# Minibinder mutations against a Nitrososphaerota TPR protein

The binder covered a mostly helical surface of a TPR repeat-containing protein from Nitrososphaerota, where leucines and isoleucines lay among acidic and polar side chains. The starting 73-residue minibinder met this surface with its N-terminus, its first two helices and the loop after helix 2.

Target sequence: MLAEAYECVEEGDFHDAISLYDLVLKREPSNIGALIDKGVTLQNMGRIKLAVRTYDKALLLSPQNIDALLNKGTALHSAQKYDEAMECYDAVLKVDKKCAMALAYKGLSLGETGKLQDALKHFKKALSIDKEFDLASISKDIAKDLLKSINQNKIKTQ

Starting binder sequence: DHPFRNFLKEEVEELEEEIENGEGDVEEKKRRIERYARFIAFFLRNPRLRGYRDDEELRDLARRLRELARRLR

Structure prediction before any mutation:
Amino acid sequence: MLAEAYECVEEGDFHDAISLYDLVLKREPSNIGALIDKGVTLQNMGRIKLAVRTYDKALLLSPQNIDALLNKGTALHSAQKYDEAMECYDAVLKVDKKCAMALAYKGLSLGETGKLQDALKHFKKALSIDKEFDLASISKDIAKDLLKSINQNKIKTQ
Amino acid sequence: DHPFRNFLKEEVEELEEEIENGEGDVEEKKRRIERYARFIAFFLRNPRLRGYRDDEELRDLARRLRELARRLR
């Protein structure tokens, strides 16, 4: 059943994948992996609030689950709830101080709230942990470009 | 209120004007185009981040960057 659900997700048949996850969860209500995978599928469908509730079910069973926290954080970020997203990433960093993904995702949320120097710091730290992390590398360069643009405009108005 | 999203939209518009008018350093424009295209492509390929930005808007920006890259060959 899980293998069929994964195939549906790869083919973009998200509704069929949800039905299969629900069948798994009927038999195994405590299957954290199925809860997380259902949440990710709901996120891909744009059903963000339901995805967050599904991740919260996983977190009730395993409060320090890094995958559930990271995925909840990205769902909240996509709903523009950046402070709540960063709470999730901070919870990940309490469990694993060297989670490059949490650092980079927090950097993205910091950037969208205008805290560009803090965003840059987080991207650089993620790269110090995983130098091949494309998201952190690309996002660092974008943050630098944006900071340069802002500073040039400030200089010109003086 | 969305600094990265607004920045990318403004940068694509600026690149379009610079290339149309023949202004600026060609190699610098190529580097900007590549950097922005890679950033957008990451979001378009990452299912967890797809709802982060309007997919239609990101696809439009990606298409425009590819056209600009073609013009600078």
């Amino acid at each position: 059943m899980l293998a069929e659900a994964y195939e549906c997700v790869e083919e973009g048949d998200f509704h069929d994948a949800i039905s299969l996850y629900d069948l798994v969860l009927k038999r195994e209500p405590s299957n954290i992996g199925a809860l997380i995978d259902k949440g990710v599928t709901l996120q891909n469908m744009g059903r963000i609030k339901l995805a967050v509730r599904t991740y919260d079910k996983a977190l009730l069973l395993s409060p320090q689950n890094i995958d559930a926290l990271l995925n909840k954080g990205t769902a909240l970020h996509s709903a523009q709830k950046y402070d709540e997203a960063m709470e999730c990433y901070d919870a990940v960093l309490k469990v694993d101080k060297k989670c490059a993904m949490a650092l980079a995702y927090k950097g993205l949320s910091l950037g969208e709230t205008g805290k560009l120097q803090d965003a840059l710091k987080h991207f650089k730290k993620a790269l110090s942990i995983d130098k091949e992390f494309d998201l952190a590398s690309i996002s660092k360069d974008i943050a630098k470009d944006l900071l340069k643009s802002i500073n040039q405009n400030k200089i010109k108005t003086q | 209120d969305h600094p990265f999203r607004n920045f990318l939209k403004e940068e694509v518009e600026e690149l379009e004007e610079e290339i149309e008018n023949g202004e600026g350093d060609v190699e610098e424009k190529k580097r900007r185009i590549e950097r922005y295209a890679r950033f957008i492509a990451f979001f378009l390929r990452n299912p967890r981040l797809r709802g982060y930005r309007d997919d239609e808007e990101l696809r439009d920006l990606a298409r425009r960057l590819r056209e600009l890259a073609r013009r600078l060959r």

All structures and changes in binding described here were computed, and none was checked by measurement. Each design was made by mutating the best binder so far, the running best.

## R35Q

Arg35, in binder helix 2, lay against target Asp141 and formed a salt bridge with Asp145. R35Q rendered the binder less sticky in the prediction and was dropped. No reliable pose emerged, but neutral glutamine probably could not replace a positive charge beside two aspartates.

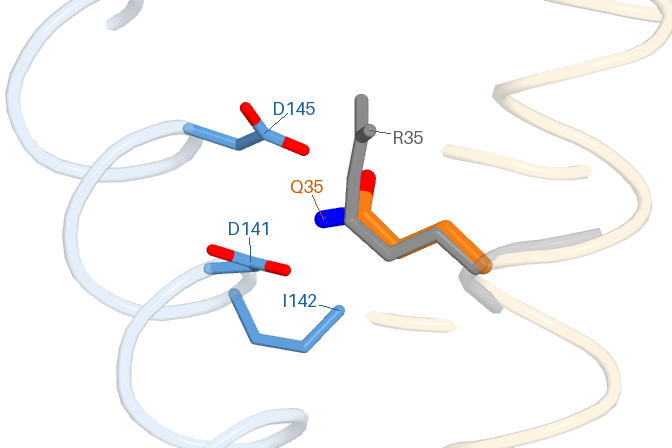
R35Q laid onto the earlier pose near target Asp141 and Asp145, with the old side chain gray, the new one orange and target residues blue. Throughout, dashed lines are the polar contacts of just the one model drawn; some don't hold up in repeat predictions, and the text doesn't count them.

## F42I

Phe42, in binder helix 2, touched target Leu135. The F42I variant was expected to bind far more tightly and became the running best. Isoleucine kept Leu135 and added target Ile138, suggesting that a branched side chain fitted this aliphatic patch better than a flat ring.

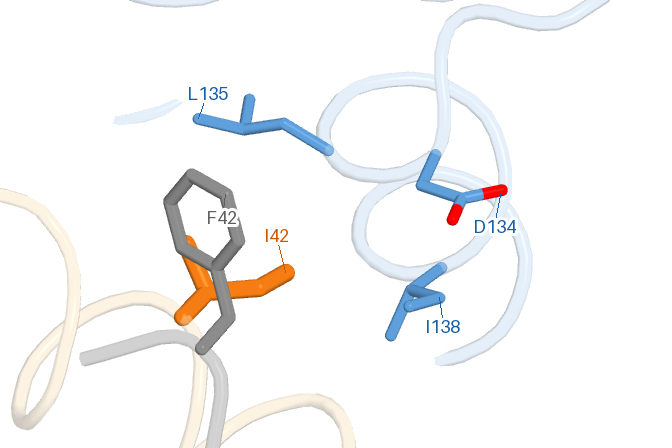
F42I beside target Leu135 and Ile138.

## F7V

Phe7, in binder helix 1, rested on target Ile142, Asp145, Leu146 and Ser149. Under F7V, the modelled interface became much weaker, so Phe7 stayed. The variant could not be placed confidently; valine was probably too short to span this patch.

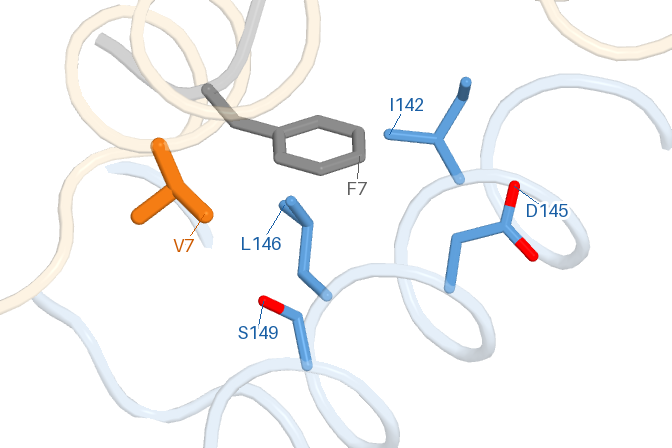
F7V near target Ile142, Asp145, Leu146 and Ser149.

## P3V

Pro3, at the start of binder helix 1, touched target Glu112. Predicted binding improved over the running best, and P3V was kept. Val3 hydrogen-bonded to Glu112 through its backbone and reached target Gly114. Binder His2 also gained a backbone bond to Glu112, and binder Phe4 reached target Phe123. Replacing proline frees a backbone NH, which may have helped this segment settle against the target.

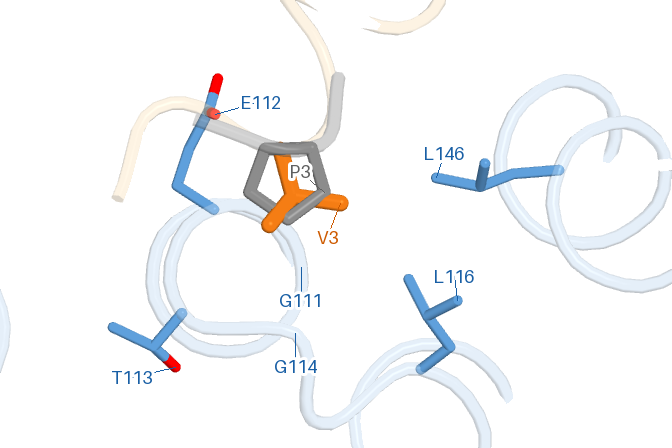
P3V beside target Glu112 and Gly114.

## V3F, R5A, F39L and L49A

In binder helix 1, Val3 bonded to target Glu112, which Arg5 only grazed. Binder Phe39, in helix 2, covered target Leu108, Ile138, Ser139 and Ile142, while loop residue Leu49 met target Thr74. Together the mutations made the binder far less sticky in the model and were discarded. No dependable pose was found. Losing the broad Phe39 ring was one plausible cause.

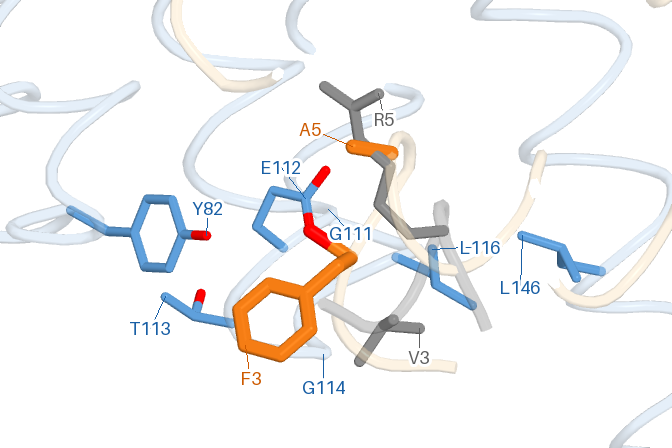
V3F and R5A near target Glu112 and Gly114.

## V3L, F4K, F7Y and R53N

Binder Val3 held target Glu112, and Phe4 sat in a pocket including target Leu108, Leu116, Ile142 and Leu146. Binder Phe7 covered the adjoining patch, while loop residue Arg53 had no lasting contact. The variant was predicted to bind less tightly and was not kept.

The pose changed: Leu3 met target Gln43 and Asn44, Lys4 brushed Asn44, and neither Tyr7 nor Asn53 engaged steadily. The cost of burying lysine in a hydrophobic pocket may have driven the move.

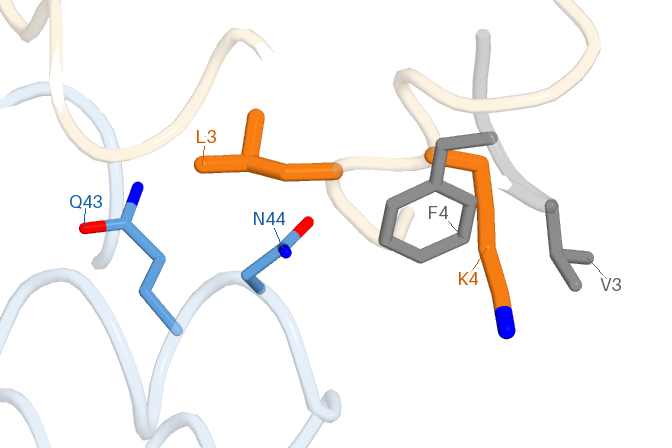
F4K and V3L near target Gln43 and Asn44, with the old binder laid onto the new pose.

## V3I, Y36W, F43H and P47I

Binder Val3 bonded to target Glu112, and Tyr36 and Phe43 in helix 2 touched target Ile142 and Leu108, respectively. Pro47, in the binder's loop, skimmed target Asn44. Under these mutations, the computed interface became much weaker, and the running best stood. With no trustworthy pose, the cause was unclear, though tryptophan may have crowded Ile142 or polar histidine may have suited Leu108 poorly.

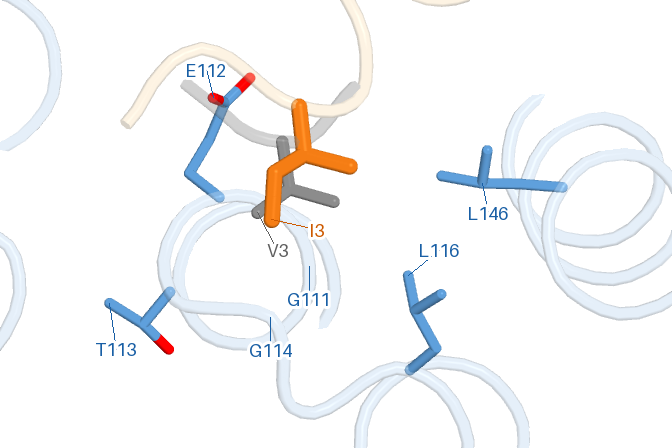
V3I near target Glu112 and Gly114.

## H2S, F4Y, R48A and L49F

Binder His2 hydrogen-bonded to target Gln80 and Glu112, and Phe4 filled the hydrophobic pocket. In the binder's loop, Arg48 bonded to target Gln43 and Asn71, and Leu49 touched target Thr74. Predicted binding improved, and all four mutations were carried forward.

Ser2 bonded to Glu112, while Tyr4 stayed in the pocket but lost target Leu116, Phe123 and Ala143. Ala48 made a backbone bond to Thr74 and touched target Tyr105. Phe49 spread across target Thr74, Tyr105, Leu108 and Leu135. That wider coverage may have helped, although no mutation was tested alone.

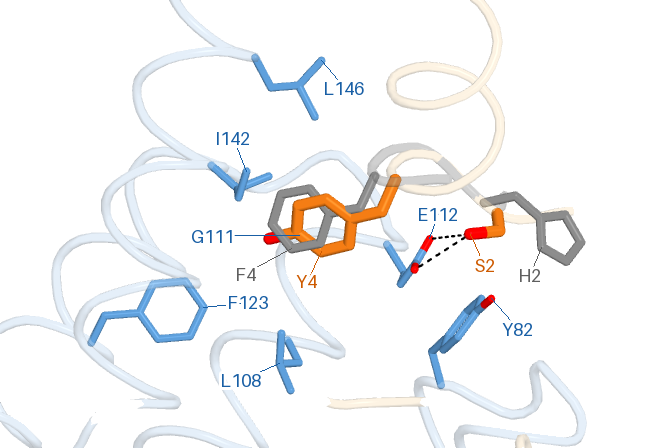
F4Y and H2S near target Tyr82, Leu108, Glu112 and Ile142.

## F39V, I42G, F49H and R53K

Binder Phe39, Ile42 and Phe49 together covered the surface around target Leu108, Leu135 and Ile138, and Arg53 now touched target Phe14. The mutations rendered the binder much less sticky in the prediction and were dropped. No convincing pose remained, probably because smaller or more polar side chains stripped away hydrophobic packing.

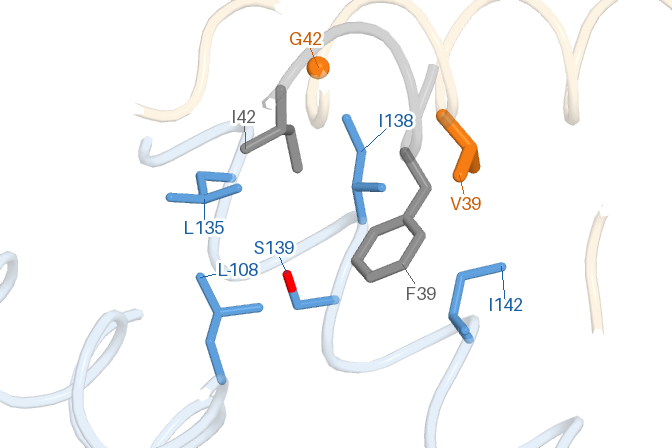
F39V and I42G near target Leu108, Leu135 and Ile138.

## Y4F, E18L, R38A and G51A

In binder helix 1, Tyr4 occupied the pocket and Glu18 had no stable target contact. Binder Arg38, in helix 2, touched target Ile138, and loop residue Gly51 grazed target Gln43, Ile48 and Ser78. The variant was expected to bind more tightly and became the running best.

Phe4 regained target Leu116, while Leu18, Ala38 and Ala51 made no new contacts. Binder Arg50 and Arg53 gained hydrogen bonds to target Asn71 and Asn44, respectively, and Tyr52 lost one to target His77. The pocket may have preferred a ring without a hydroxyl, but the gain could not be assigned to one mutation.

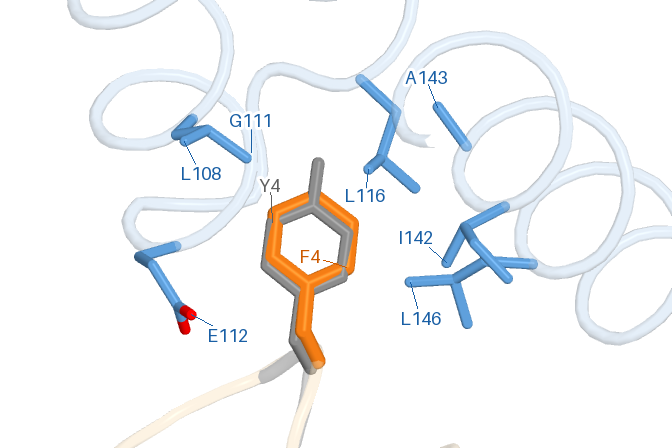
Y4F among target Leu108, Leu116, Ile142 and Leu146.

## I42F

Binder Ile42 lay against target Leu135 and Ile138. Under I42F, the modelled interface became weaker, so isoleucine stayed. The ring again touched only Leu135. Other contacts shifted too, but the reversal supported the idea that reaching Ile138 mattered.

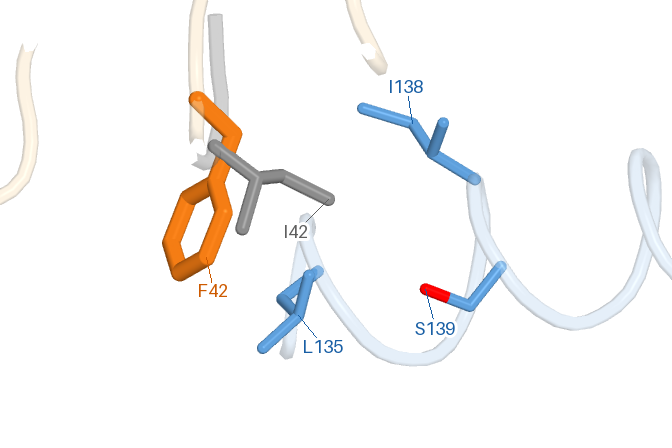
I42F beside target Leu135 and Ile138.

## R35P, A38Q, F39L and I42P

Along binder helix 2, Arg35 paired with target Asp145, while Ala38, Phe39 and Ile42 surrounded target Ile138. Predicted binding deteriorated sharply, and the design was set aside. Its pose was uncertain. Two prolines probably disrupted the helix, on top of losing the salt bridge and the Phe39 ring.

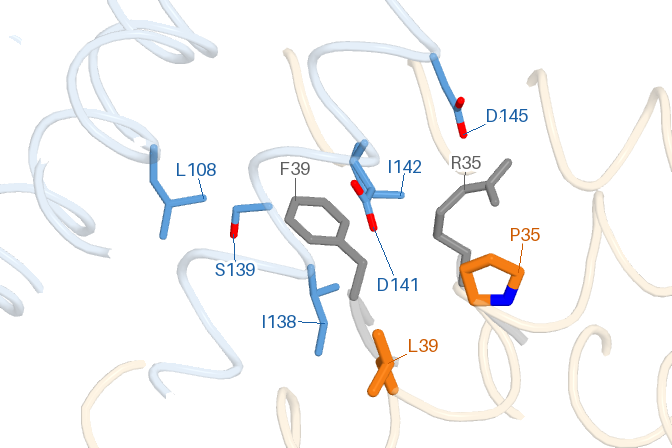
F39L and R35P laid onto the earlier pose near target Ile138, Ile142 and Asp145.

## D1S, V3A, L18M and I42F

The backbone of binder Asp1 bonded to target Gln80 and Tyr82, and that of Val3 to target Glu112. Binder Leu18 had no steady partner, and Ile42 bridged target Leu135 and Ile138. These mutations left the binder less sticky in the model and were not kept.

Ser1 only brushed the target, Ala3 still held Glu112, and Met18 remained unengaged. Phe42 lost Ile138, which might have been enough to explain the decline, given its result alone.

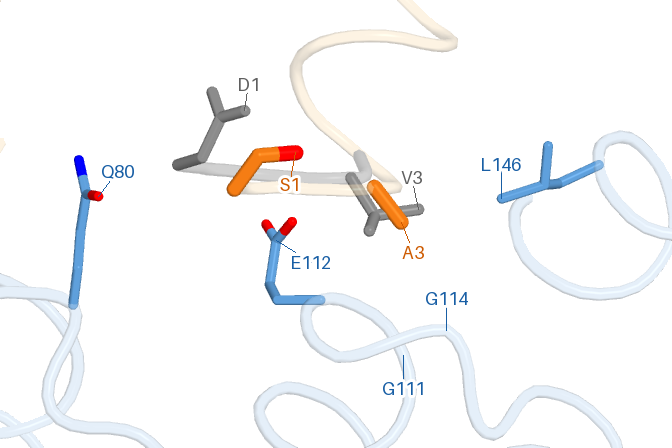
V3A and D1S near target Gln80 and Glu112.

## D1S

Asp1, at the binder's N-terminus, hydrogen-bonded through its backbone to target Gln80 and Tyr82. The D1S variant was predicted to bind about as well as the running best, which stayed unchanged. Serine kept those bonds, suggesting that the side chain mattered little.

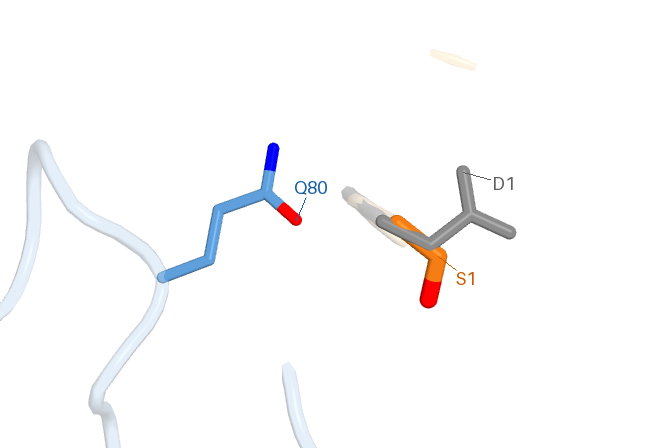
D1S beside target Gln80.

## F7I

Binder Phe7 covered target Ile142, Asp145 and Leu146. Under F7I, the computed interface became far weaker, and the mutation was dropped. Ile7 reached only Leu146, and binder Phe4 also lost Ile142. Like valine, isoleucine apparently lacked the ring's reach, and contacts gained elsewhere did not compensate.

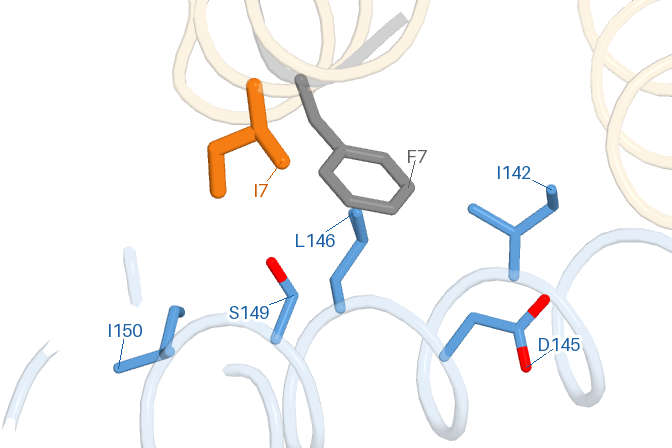
F7I near target Ile142, Asp145 and Leu146.

## V3T, Y36F, I42F and R50F

Binder Val3 held target Glu112, Tyr36 touched target Ile142, and Ile42 met target Leu135 and Ile138. In the binder's loop, Arg50 lay along target Val40, Gln43 and Asn44 and bonded to Asn71. Predicted binding deteriorated greatly, leaving the running best in place.

Thr3 added hydrogen bonding to Glu112, and Phe36 kept Ile142. However, Phe42 lost Ile138 and Phe50 retained only Asn44, losses that probably outweighed the new bonds.

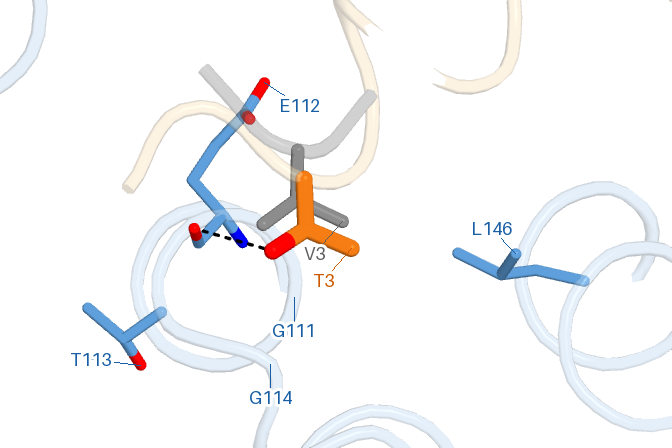
V3T beside target Glu112 and Gly114.

## The final design and what the target favored

The best design overall came from the Y4F, E18L, R38A and G51A step and was predicted to bind far better than the start. It carried H2S, P3V, E18L, R38A, F42I, R48A, L49F and G51A, with the original Phe4 restored.

Final binder sequence: DSVFRNFLKEEVEELEELIENGEGDVEEKKRRIERYAAFIAIFLRNPAFRAYRDDEELRDLARRLRELARRLR

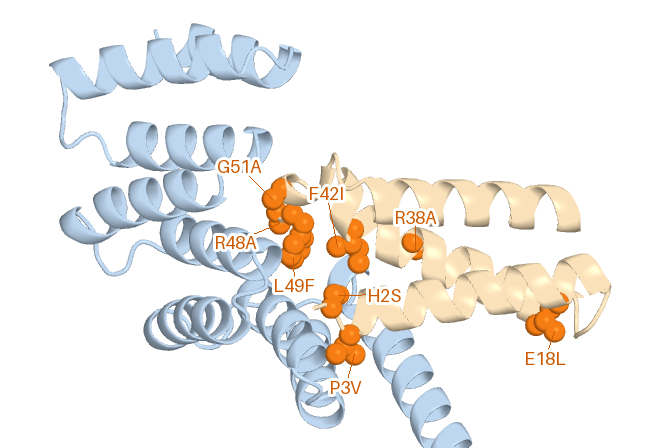
The final complex, with the target pale blue, the binder pale orange and side chains that differ from the start as orange spheres.

The predictions favored hydrophobic side chains shaped to the target surface formed by Leu108, Leu135, Ile138, Ile142 and Leu146. Single mutations supported phenylalanine at binder position 7, isoleucine at 42, valine over proline at 3, and arginine at 35 opposite target Asp145. Contacts and grouped mutations pointed less firmly to phenylalanines at binder positions 4, 39 and 49, and to arginine at 50 reaching target Asn71.

The predictions disfavored smaller branched residues at binder position 7, phenylalanine at 42 and loss of the charge at 35. On the weaker evidence of grouped mutations, they also argued against lysine at 4, smaller or polar replacements in the hydrophobic center, and prolines within helix 2.